Scientist: A glutamate on one helix of this SnoaL-like domain-containing protein meets both CDR-H1 and CDR-H3 of an antibody Fv. What surrounds it?

The target sequence is: MSLEQNKNRAIAFYEMAYNGNPKKAIENFVGKEYIQHNPHVEDGTLGFINYFERMHAEYPNKSIEFVRCIAEGDLVALHTHQTWPDQDEYVTMDFFKFDDNGKICEHWDVIQQISKVSKNLNTMY

The starting Fv is: VH: QVQLVQSGAEVKKPGASVKVSCKAFGYKVKIGYIHWVRQAPGQGLEWVGWIHFKIGVTNYAQKFQGRVTMTRDTSISTAYMELSRLRSDDTAVYYCARQQSIIGPLDIWGQGTMVTVSS VL: DIQMTQSPSSVSASVGDRVTIACRASESISNYLNWYQQRPGKAPQLLIYAARNLQSGVPSRFSGSGSGTDFTLTINSLQPEDFATYYCQQSVSLSTTFGGGTKLEIK

The two are predicted to dock like this:
Amino acid sequence: MSLEQNKNRAIAFYEMAYNGNPKKAIENFVGKEYIQHNPHVEDGTLGFINYFERMHAEYPNKSIEFVRCIAEGDLVALHTHQTWPDQDEYVTMDFFKFDDNGKICEHWDVIQQISKVSKNLNTMY
Amino acid sequence: QVQLVQSGAEVKKPGASVKVSCKAFGYKVKIGYIHWVRQAPGQGLEWVGWIHFKIGVTNYAQKFQGRVTMTRDTSISTAYMELSRLRSDDTAVYYCARQQSIIGPLDIWGQGTMVTVSS
Amino acid sequence: DIQMTQSPSSVSASVGDRVTIACRASESISNYLNWYQQRPGKAPQLLIYAARNLQSGVPSRFSGSGSGTDFTLTINSLQPEDFATYYCQQSVSLSTTFGGGTKLEIK
């Protein structure tokens, strides 16, 4: 599987799930297992689905913007800027691991709320 | 009111390359993905590939792997498709079309660019 | 790739008729099926998205139905401007595919 293919799979997976289609995202992009390292999300594919279904129900007007995407070996890293409805903004760094069949099998992230105070003139994204 | 405007018709010889442009117009335009779809004379629609407009990641139909390159210039809201090593069966109208989000439809289409490959 | 099969390849009908066009996917695509209208010499235009939702500005005589593998586009009370070729398209996979098209001839 090419690094470019893994990049486009990770972007599509995250966007599809984020926009309220986590079941289809799992069907299209995840193989046998999905190991989750975010302590607020239950492990496995059902945990992923439940988390994103609740998020979509609670925050239907959320938005996601992909800022950067890099890939090396079996990993893709995504840098995202997310707006949760009407006031809060977040940046995320997400790692997705791919198996030998080009399916996502493992996920890590960090999530940081965007500060309204900065010592520089640059955005966090 | 979003509009996609493509570059003009091209006549090329076999073995040459062609680069077609697709410029997006509109207030606060959100492009998402730009797809390229071609249509040979009297034939149906054939998907060539897409580019994620903001980050430049691409996905090409297997038939065009190695011959197509999709790029974009975010500063002028323009996407490009370059097809190399042209042959007569590449003669077609090439359309660009917008998909705002993954799994969504192609909601806005350019007017098409006729590419004719003849010796 | 997900294969999309349209039938019939062409249909001849009179103004005022009801016309039905079928589209079948080689595997389940849920409701991620879109319909496009292409008038002679023009670019395609989105008609229906997600199987049954009319795009803004599309007349109510058009309707879509189906899910899974079998989908239908229906035109009630055919009008002269409906003379066109119609394409279905699955948008569920990264490599989207189109049906072969159905040419609607009025007469």
């Amino acid at each position: 599987m090419s690094l470019e293919q893994n990049k486009n799979r990770a972007i599509a997976f995250y966007e599809m799930a984020y926009n309220g289609n986590p079941k289809k995202a799992i069907e299209n992009f995840v193989g046998k297992e999905y190991i989750q390292h975010n302590p607020h999300v239950e492990d496995g594919t059902l945990g992923f689905i439940n988390y994103f279904e609740r998020m979509h129900a609670e925050y239907p007007n959320k938005s996601i913007e992909f800022v950067r995407c890099i890939a090396e070996g079996d990993l893709v890293a995504l840098h995202t800027h997310q707006t949760w409805p009407d006031q809060d903004e977040y940046v995320t760094m997400d790692f997705f691991k791919f198996d030998d069949n080009g399916k996502i099998c493992e996920h890590w992230d960090v999530i940081q709320q965007i500060s309204k105070v900065s010592k520089n003139l640059n955005t966090m994204y | 009111q979003v509009q996609l405007v493509q570059s003009g018709a091209e006549v090329k010889k076999p073995g040459a390359s062609v680069k077609v442009s697709c410029k997006a117009f509109g207030y606060k335009v959100k492009i998402g993905y730009i797809h390229w779809v071609r249509q040979a004379p009297g034939q149906g629609l054939e998907w060539v590939g897409w580019i994620h407009f903001k980050i430049g990641v691409t996905n090409y139909a297997q038939k065009f792997q190695g011959r197509v390159t999709m790029t974009r210039d975010t500063s002028i809201s323009t996407a490009y498709m370059e097809l190399s090593r042209l042959r007569s069966d590449d003669t077609a109208v090439y359309y660009c079309a917008r998909q705002q989000s993954i799994i969504g439809p192609l909601d806005i289409w350019g007017q098409g660019t006729m590419v004719t490959v003849s010796s | 790739d997900i294969q999309m099969t349209q039938s019939p390849s062409s249909v001849s009908a009179s103004v005022g008729d009801r016309v039905t066009i079928a589209c079948r996917a080689s595997e389940s695509i849920s409701n991620y099926l879109n319909w496009y209208q292409q008038r002679p010499g023009k670019a395609p235009q989105l008609l229906i998205y997600a199987a049954r939702n009319l795009q803004s500005g599309v007349p109510s005589r058009f309707s879509g139905s189906g899910s899974g593998t079998d989908f239908t586009l229906t035109i009630n009370s055919l009008q002269p401007e409906d003379f066109a070729t119609y394409y279905c398209q699955q948008s569920v996979s990264l490599s989207t595919t189109f049906g072969g098209g159905t040419k609607l001839e009025i007469k």

Colleague: That is Glu15. VH also follows its helix back to Glu4 and reaches a strand around Glu65, while VL covers target Arg9 and the stretch from Asn21 to Phe29. Numbering is sequential along each chain, and antibody residues carry a VH or VL label. Every structure and binding effect here is computed, not measured.

Scientist: What does VH I102K do?

Colleague: It ranks far lower than the start. VH Ile102 rests against target Ala12, Glu15 and Met16, with a backbone hydrogen bond to Glu15. The lysine mutant has no reliable pose. A charge probably suits this partly greasy patch poorly, even with a glutamate nearby.

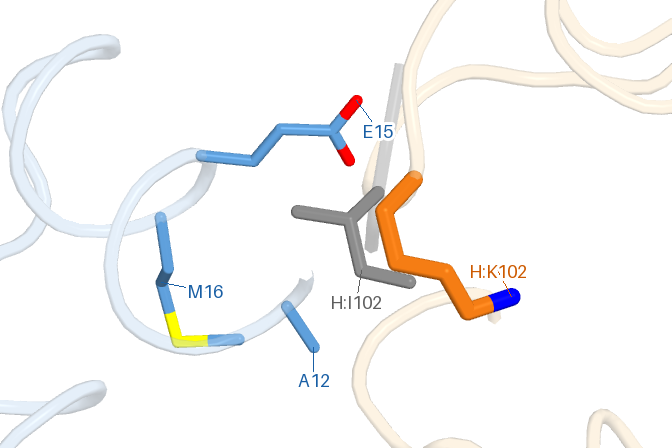
VH I102K is shown with the old side chain gray, the new one orange, and target Ala12, Glu15 and Met16 blue. Only one of the repeated predictions is pictured each time, with dashes for its possible hydrogen bonds; the text goes by what most predictions agree on, which may be fewer bonds.

Scientist: How about VH T58Y + VL V92Y?

Colleague: Predicted binding is reduced. VH Tyr58 keeps the backbone hydrogen bonds to target Glu4 and Asn8 but loses threonine's side-chain bond to Glu4. VL Tyr92 still meets target Lys24 and Asn28, while packing on Asn8 and Asn21 thins elsewhere. The rings may shift the fit, though neither can be blamed alone.

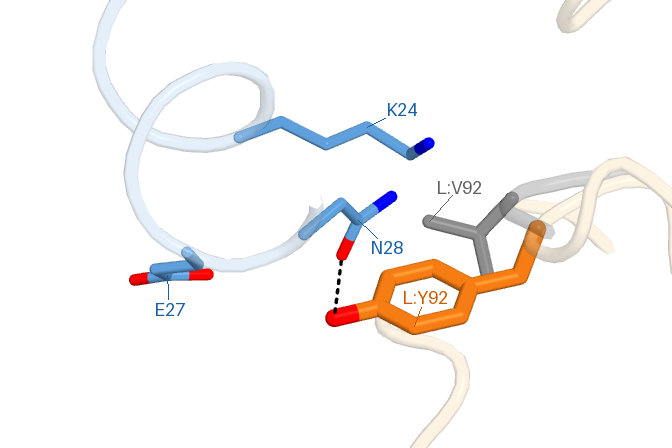
VL V92Y appears with target Lys24, Glu27 and Asn28.

Scientist: And VH I55V?

Colleague: It comes out ahead in the prediction and becomes the baseline, the design that further swaps build on. In CDR-H2, valine keeps isoleucine's contacts with target Ile11 and Phe66 and touches Cys69 instead of Val67. The shorter side chain may settle more easily between helix and strand.

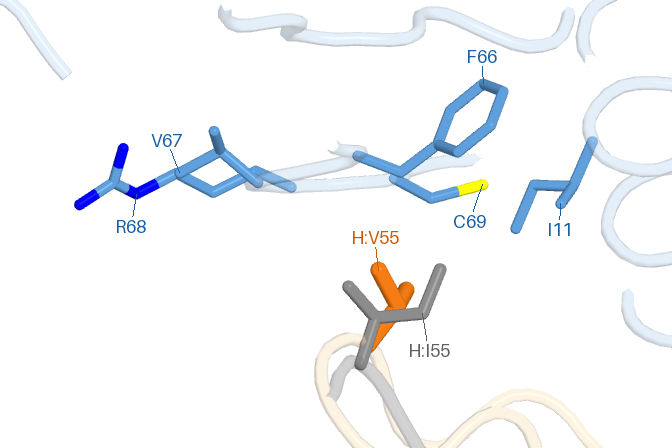
VH I55V is drawn with target Ile11, Phe66, Val67, Arg68 and Cys69.

Scientist: What happens with VH K54M + VL L94E?

Colleague: The mutant falls far behind the baseline in silico. VH Met54 gives up lysine's salt bridge to target Glu65 and only grazes the strand. VL Glu94 pairs with target Arg9 and keeps Phe29, but loses leucine's packing on Arg9 and Ala12. VH Lys30 picks up Glu65, yet the new charge pairs apparently cannot repay the losses.

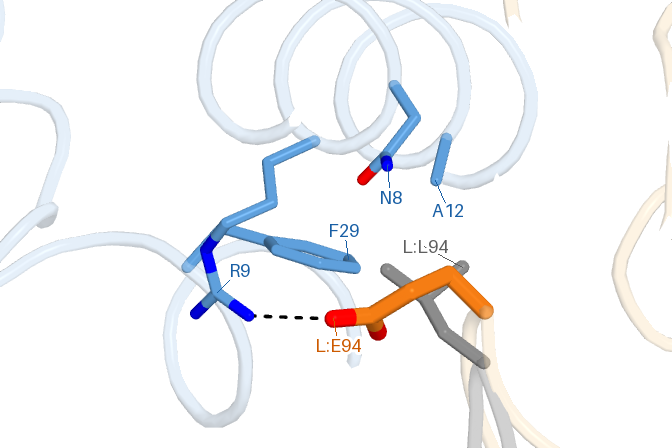
VL L94E is shown with target Asn8, Arg9, Ala12 and Phe29.

Scientist: Where does VH V57I + VH I103F rank?

Colleague: Far lower. In the baseline, VH Val57 nestles among target Lys7, Asn8, Ile11 and Cys69, and VH Ile103 lies against Met16 and Asn21. Both swaps add bulk, so crowding is plausible, but the mutant's placement is too uncertain to tell.

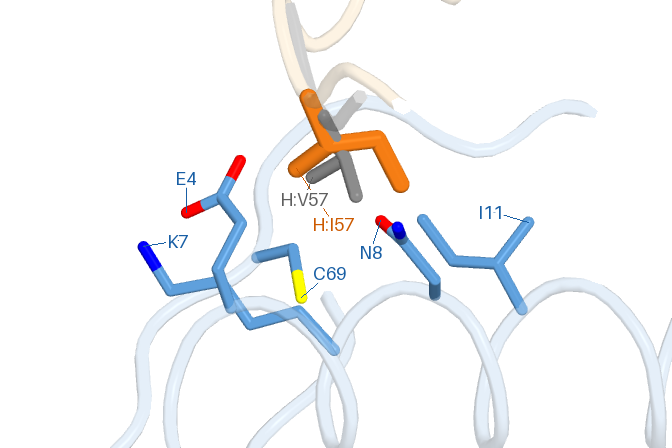
VH V57I appears with target Glu4, Lys7, Asn8, Ile11 and Cys69.

Scientist: What about VH G56E + VH V57L?

Colleague: That is expected to hurt badly. VH Gly56 just brushes target Glu4, and glutamate there finds no lasting partner. VH Leu57 keeps target Lys7 and Ile11 but loses Asn8 and Cys69, and packing on Glu15 and Glu65 also suffers. Either replacing a flexible glycine or lengthening its neighbour could distort CDR-H2.

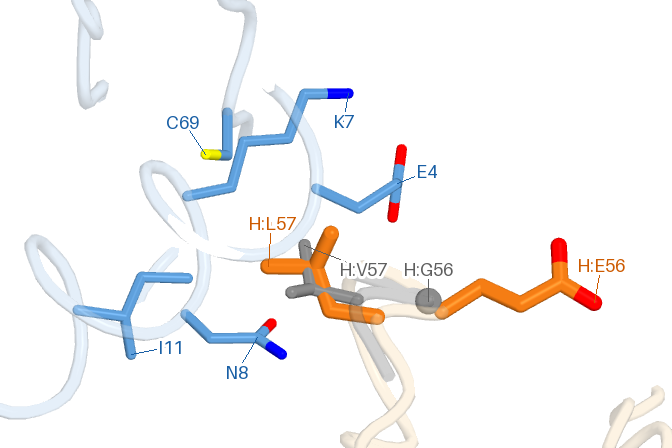
VH G56E + VH V57L is drawn with target Glu4, Lys7, Asn8, Ile11 and Cys69.

Scientist: And VH W50S + VH V57N?

Colleague: It underperforms in silico. Serine loses the tryptophan's contact with target Asn8, and VH Asn57 trades valine's packing for a hydrogen bond to that same residue. VH Tyr33 also lets go of target Glu15. The polar bond seems a poor substitute for the nonpolar surface removed.

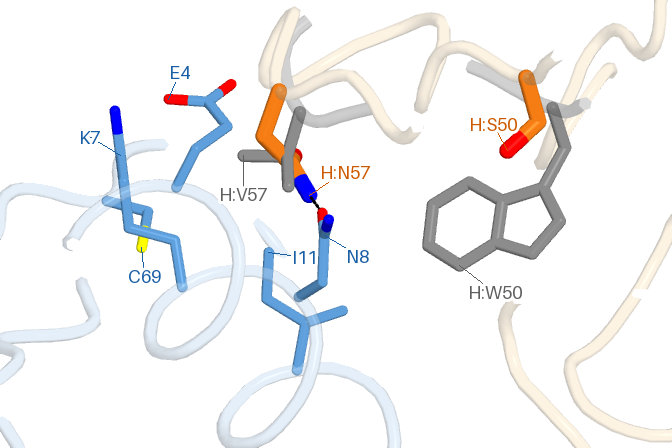
VH W50S + VH V57N is shown with target Glu4, Lys7, Asn8, Ile11 and Cys69.

Scientist: How does VL Y32A fare?

Colleague: It ranks lower. VL Tyr32, in CDR-L1, hydrogen-bonds to Asn21 in a target loop. Alanine makes no consistent contact, presumably because it has neither the reach nor the hydroxyl.

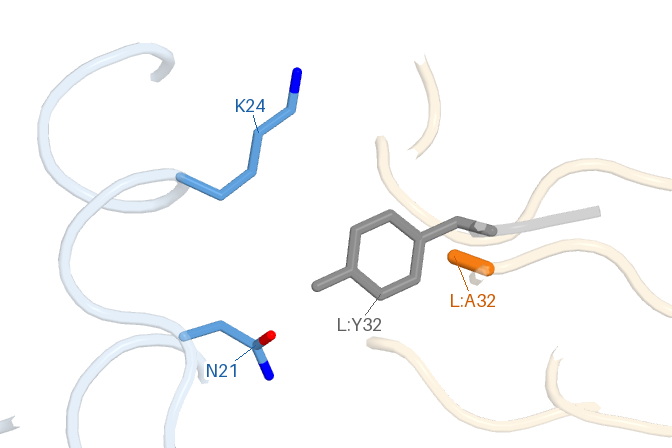
VL Y32A appears with target Asn21 and Lys24.

Scientist: What does VH Y33F do?

Colleague: Predicted binding is sharply reduced. VH Tyr33, in CDR-H1, leans on target Glu15 and hydrogen-bonds to it, whereas the mutant has no dependable pose. Only the hydroxyl is removed, which suggests that its bond to the carboxylate anchors the interface.

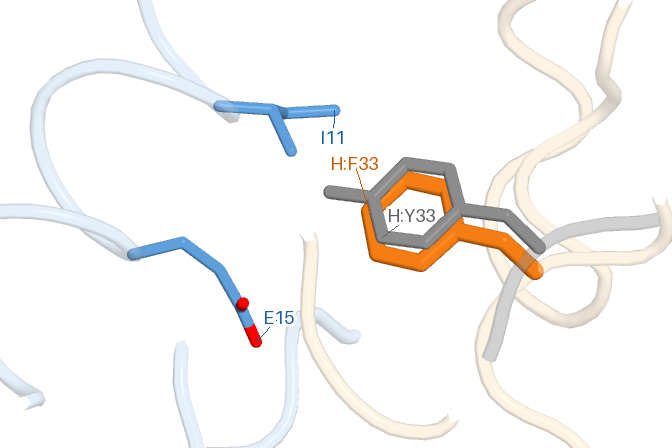
VH Y33F is drawn with target Ile11 and Glu15.

Scientist: And VH N59L + VL V92F?

Colleague: The pair comes out behind in the prediction. VH Leu59 touches target Asn8 as asparagine does, and VL Phe92 stays against target Lys24, adding a backbone hydrogen bond. Elsewhere, VH Ile103 slips off target Asn21, but the local contacts do not explain the drop.

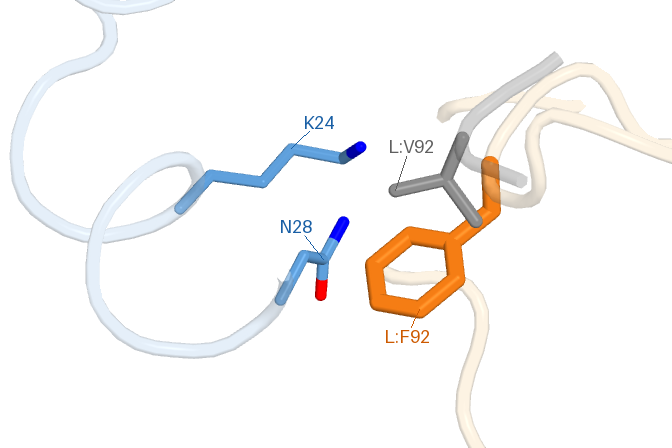
VL V92F is shown with target Lys24 and Asn28.

Scientist: What about VL Y32T?

Colleague: It is expected to hurt. The hydrogen bond to target Asn21 disappears, threonine only skims Lys24, and VL Val92 loses its contact with that lysine. A hydroxyl on so short a side chain probably cannot span the gap.

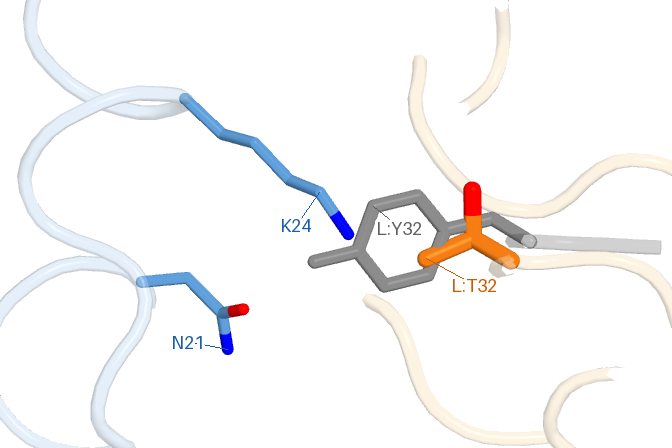
VL Y32T appears with target Asn21 and Lys24.

Scientist: How does VH Y33V + VH T58K compare?

Colleague: It ranks far below the baseline, with no trustworthy pose. The swaps remove the hydroxyls that bond to target Glu15 and Glu4. Losing VH Tyr33 might be enough, judging by VH Y33F, so the lysine's share is unknown.

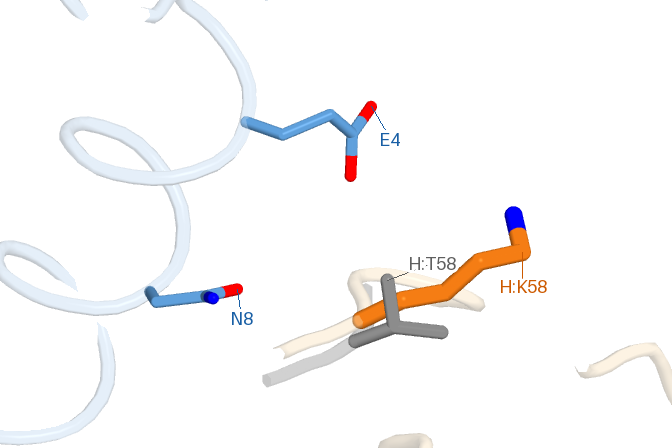
VH T58K is drawn with target Glu4 and Asn8.

Scientist: And VL L94K?

Colleague: It underperforms heavily in silico. VL Leu94, in CDR-L3, sits against target Arg9, Ala12 and Phe29. Lysine loses that packing and puts a positive charge beside Arg9. Repulsion likely contributes, but the mutant carrying glutamate here also ranks far lower, so nonpolar fit may be the shared need.

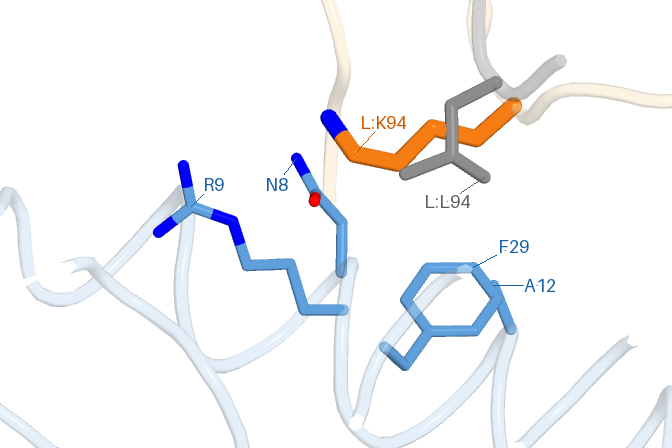
VL L94K is shown with target Asn8, Arg9, Ala12 and Phe29.

Scientist: What happens with VL S30P + VL Y32R?

Colleague: Predicted binding is greatly reduced, and the complex cannot be placed with confidence. In the baseline, VL Ser30 grazes target Lys24 and VL Tyr32 bonds to Asn21. Proline might bend the loop, or arginine might repel Lys24, but both are conjecture.

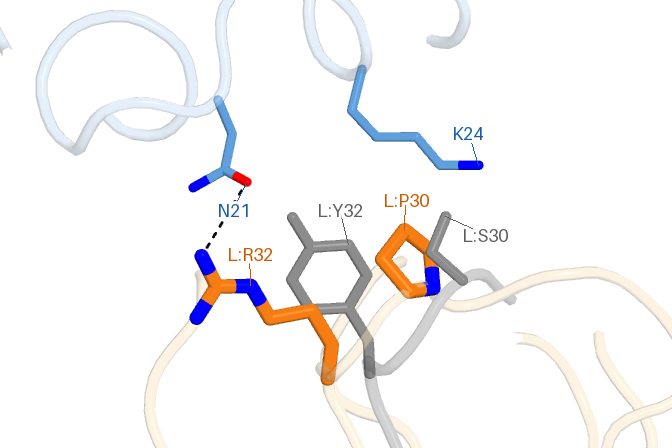
VL S30P + VL Y32R appears with target Asn21 and Lys24.

Scientist: How about VH K30T + VH Q99G?

Colleague: It outperforms the baseline in silico, and both swaps carry forward. VH Lys30 has no stable partner, whereas threonine hydrogen-bonds to target Glu65. VH Lys28 takes over the Glu65 salt bridge from VH Lys54, which now rests on target Val67. VH position 99 makes no persistent contact before or after. Glycine could act through the shape of CDR-H3, so the credit cannot be divided.

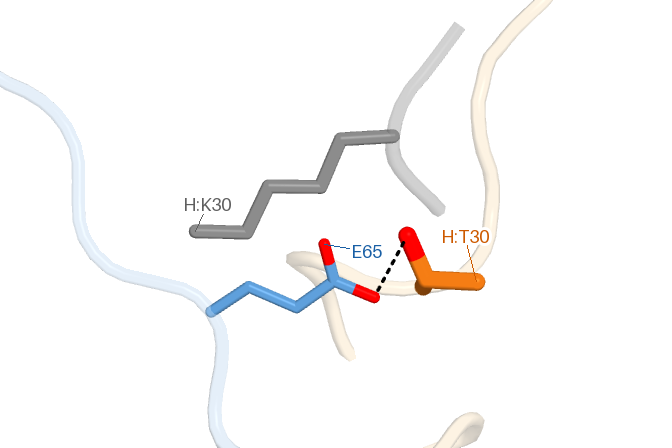
VH K30T is drawn with target Glu65, with the old binder laid onto the new pose.

Scientist: And VL S30D + VL S95N?

Colleague: Predicted binding is improved, making this the baseline. Where serine hardly reaches target Lys24, VL Asp30 forms a salt bridge, though it also approaches the negative Glu27. VL position 95 has no regular target contact either way. The bridge is a plausible cause, but no mutant isolates it.

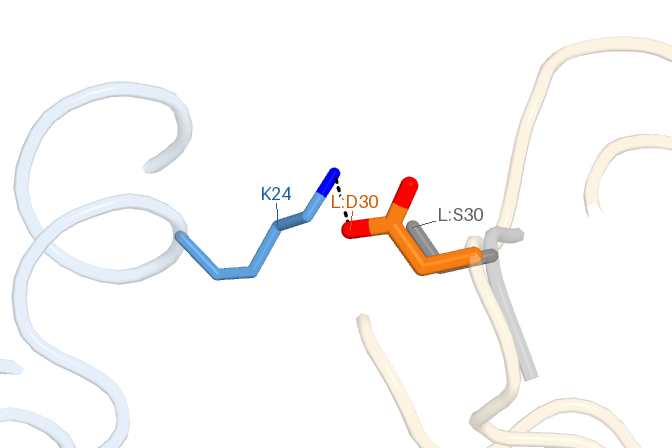
VL S30D is shown with target Lys24.

Scientist: What does VH Y33R + VH I102L do?

Colleague: It comes out far behind in the prediction. VH Arg33 makes a salt bridge to target Glu15 but lacks tyrosine's packing. VH Leu102 keeps target Ala12 and the backbone bond to Glu15, yet no longer lies against Glu15 or Met16. Matching the charge apparently does not replace a close fit.

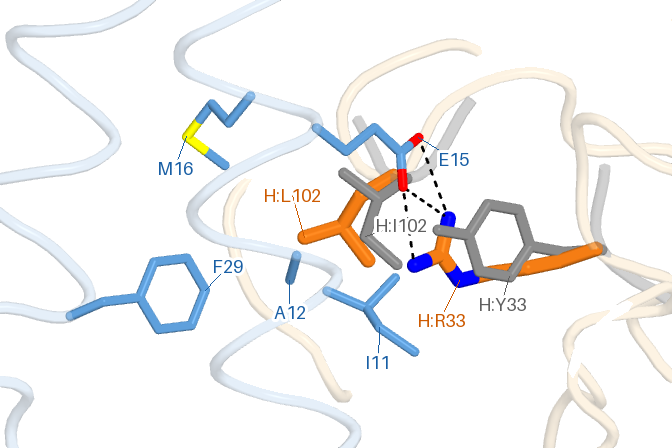
VH Y33R + VH I102L appears with target Ile11, Ala12, Glu15, Met16 and Phe29.

Scientist: Which design ranks highest overall?

Colleague: The one carrying VH K30T + VH I55V + VH Q99G + VL S30D + VL S95N. Its predicted binding is far better than the start's, and its interface is modelled with confidence. In that model, VH Lys28 and VH Lys54 both pair with target Glu65, and VH Val55 lies along target Phe66, Val67 and Arg68.

Its sequence is: VH: QVQLVQSGAEVKKPGASVKVSCKAFGYKVTIGYIHWVRQAPGQGLEWVGWIHFKVGVTNYAQKFQGRVTMTRDTSISTAYMELSRLRSDDTAVYYCARGQSIIGPLDIWGQGTMVTVSS VL: DIQMTQSPSSVSASVGDRVTIACRASESIDNYLNWYQQRPGKAPQLLIYAARNLQSGVPSRFSGSGSGTDFTLTINSLQPEDFATYYCQQSVSLNTTFGGGTKLEIK

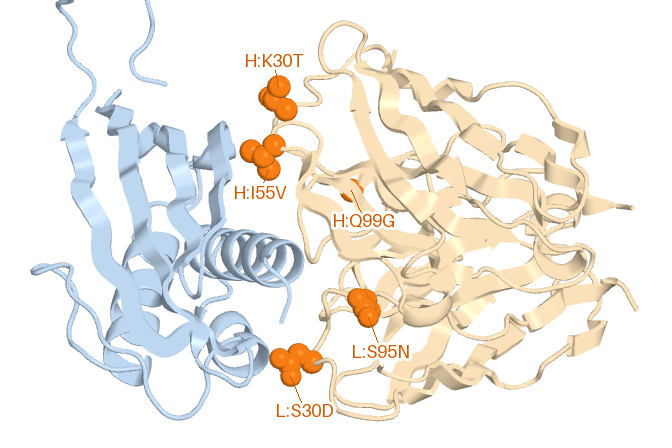
The whole final complex shows the target pale blue, the binder pale orange, and side chains that differ from the start as orange spheres.

Scientist: So what does this target want from a binder?

Colleague: The predictions favor VH Tyr33 and VH Ile102 around target Glu15, supplying a hydroxyl and close nonpolar packing. They favor compact valines at VH 55 and 57, with VH Trp50 and VH Thr58 retained by target Asn8 and Glu4. VL Leu94 suits the patch at target Arg9 and Phe29, and VL Tyr32 has the reach for Asn21. At the edges they favor short polar partners, VH Thr30 for target Glu65 and VL Asp30 for Lys24, though each arrives with a second swap.

They disfavor charge at VH 102 or VL 94 and the loss of either tyrosine. On the weaker evidence of paired swaps, they also disfavor extra bulk at VH 57 or VL 92.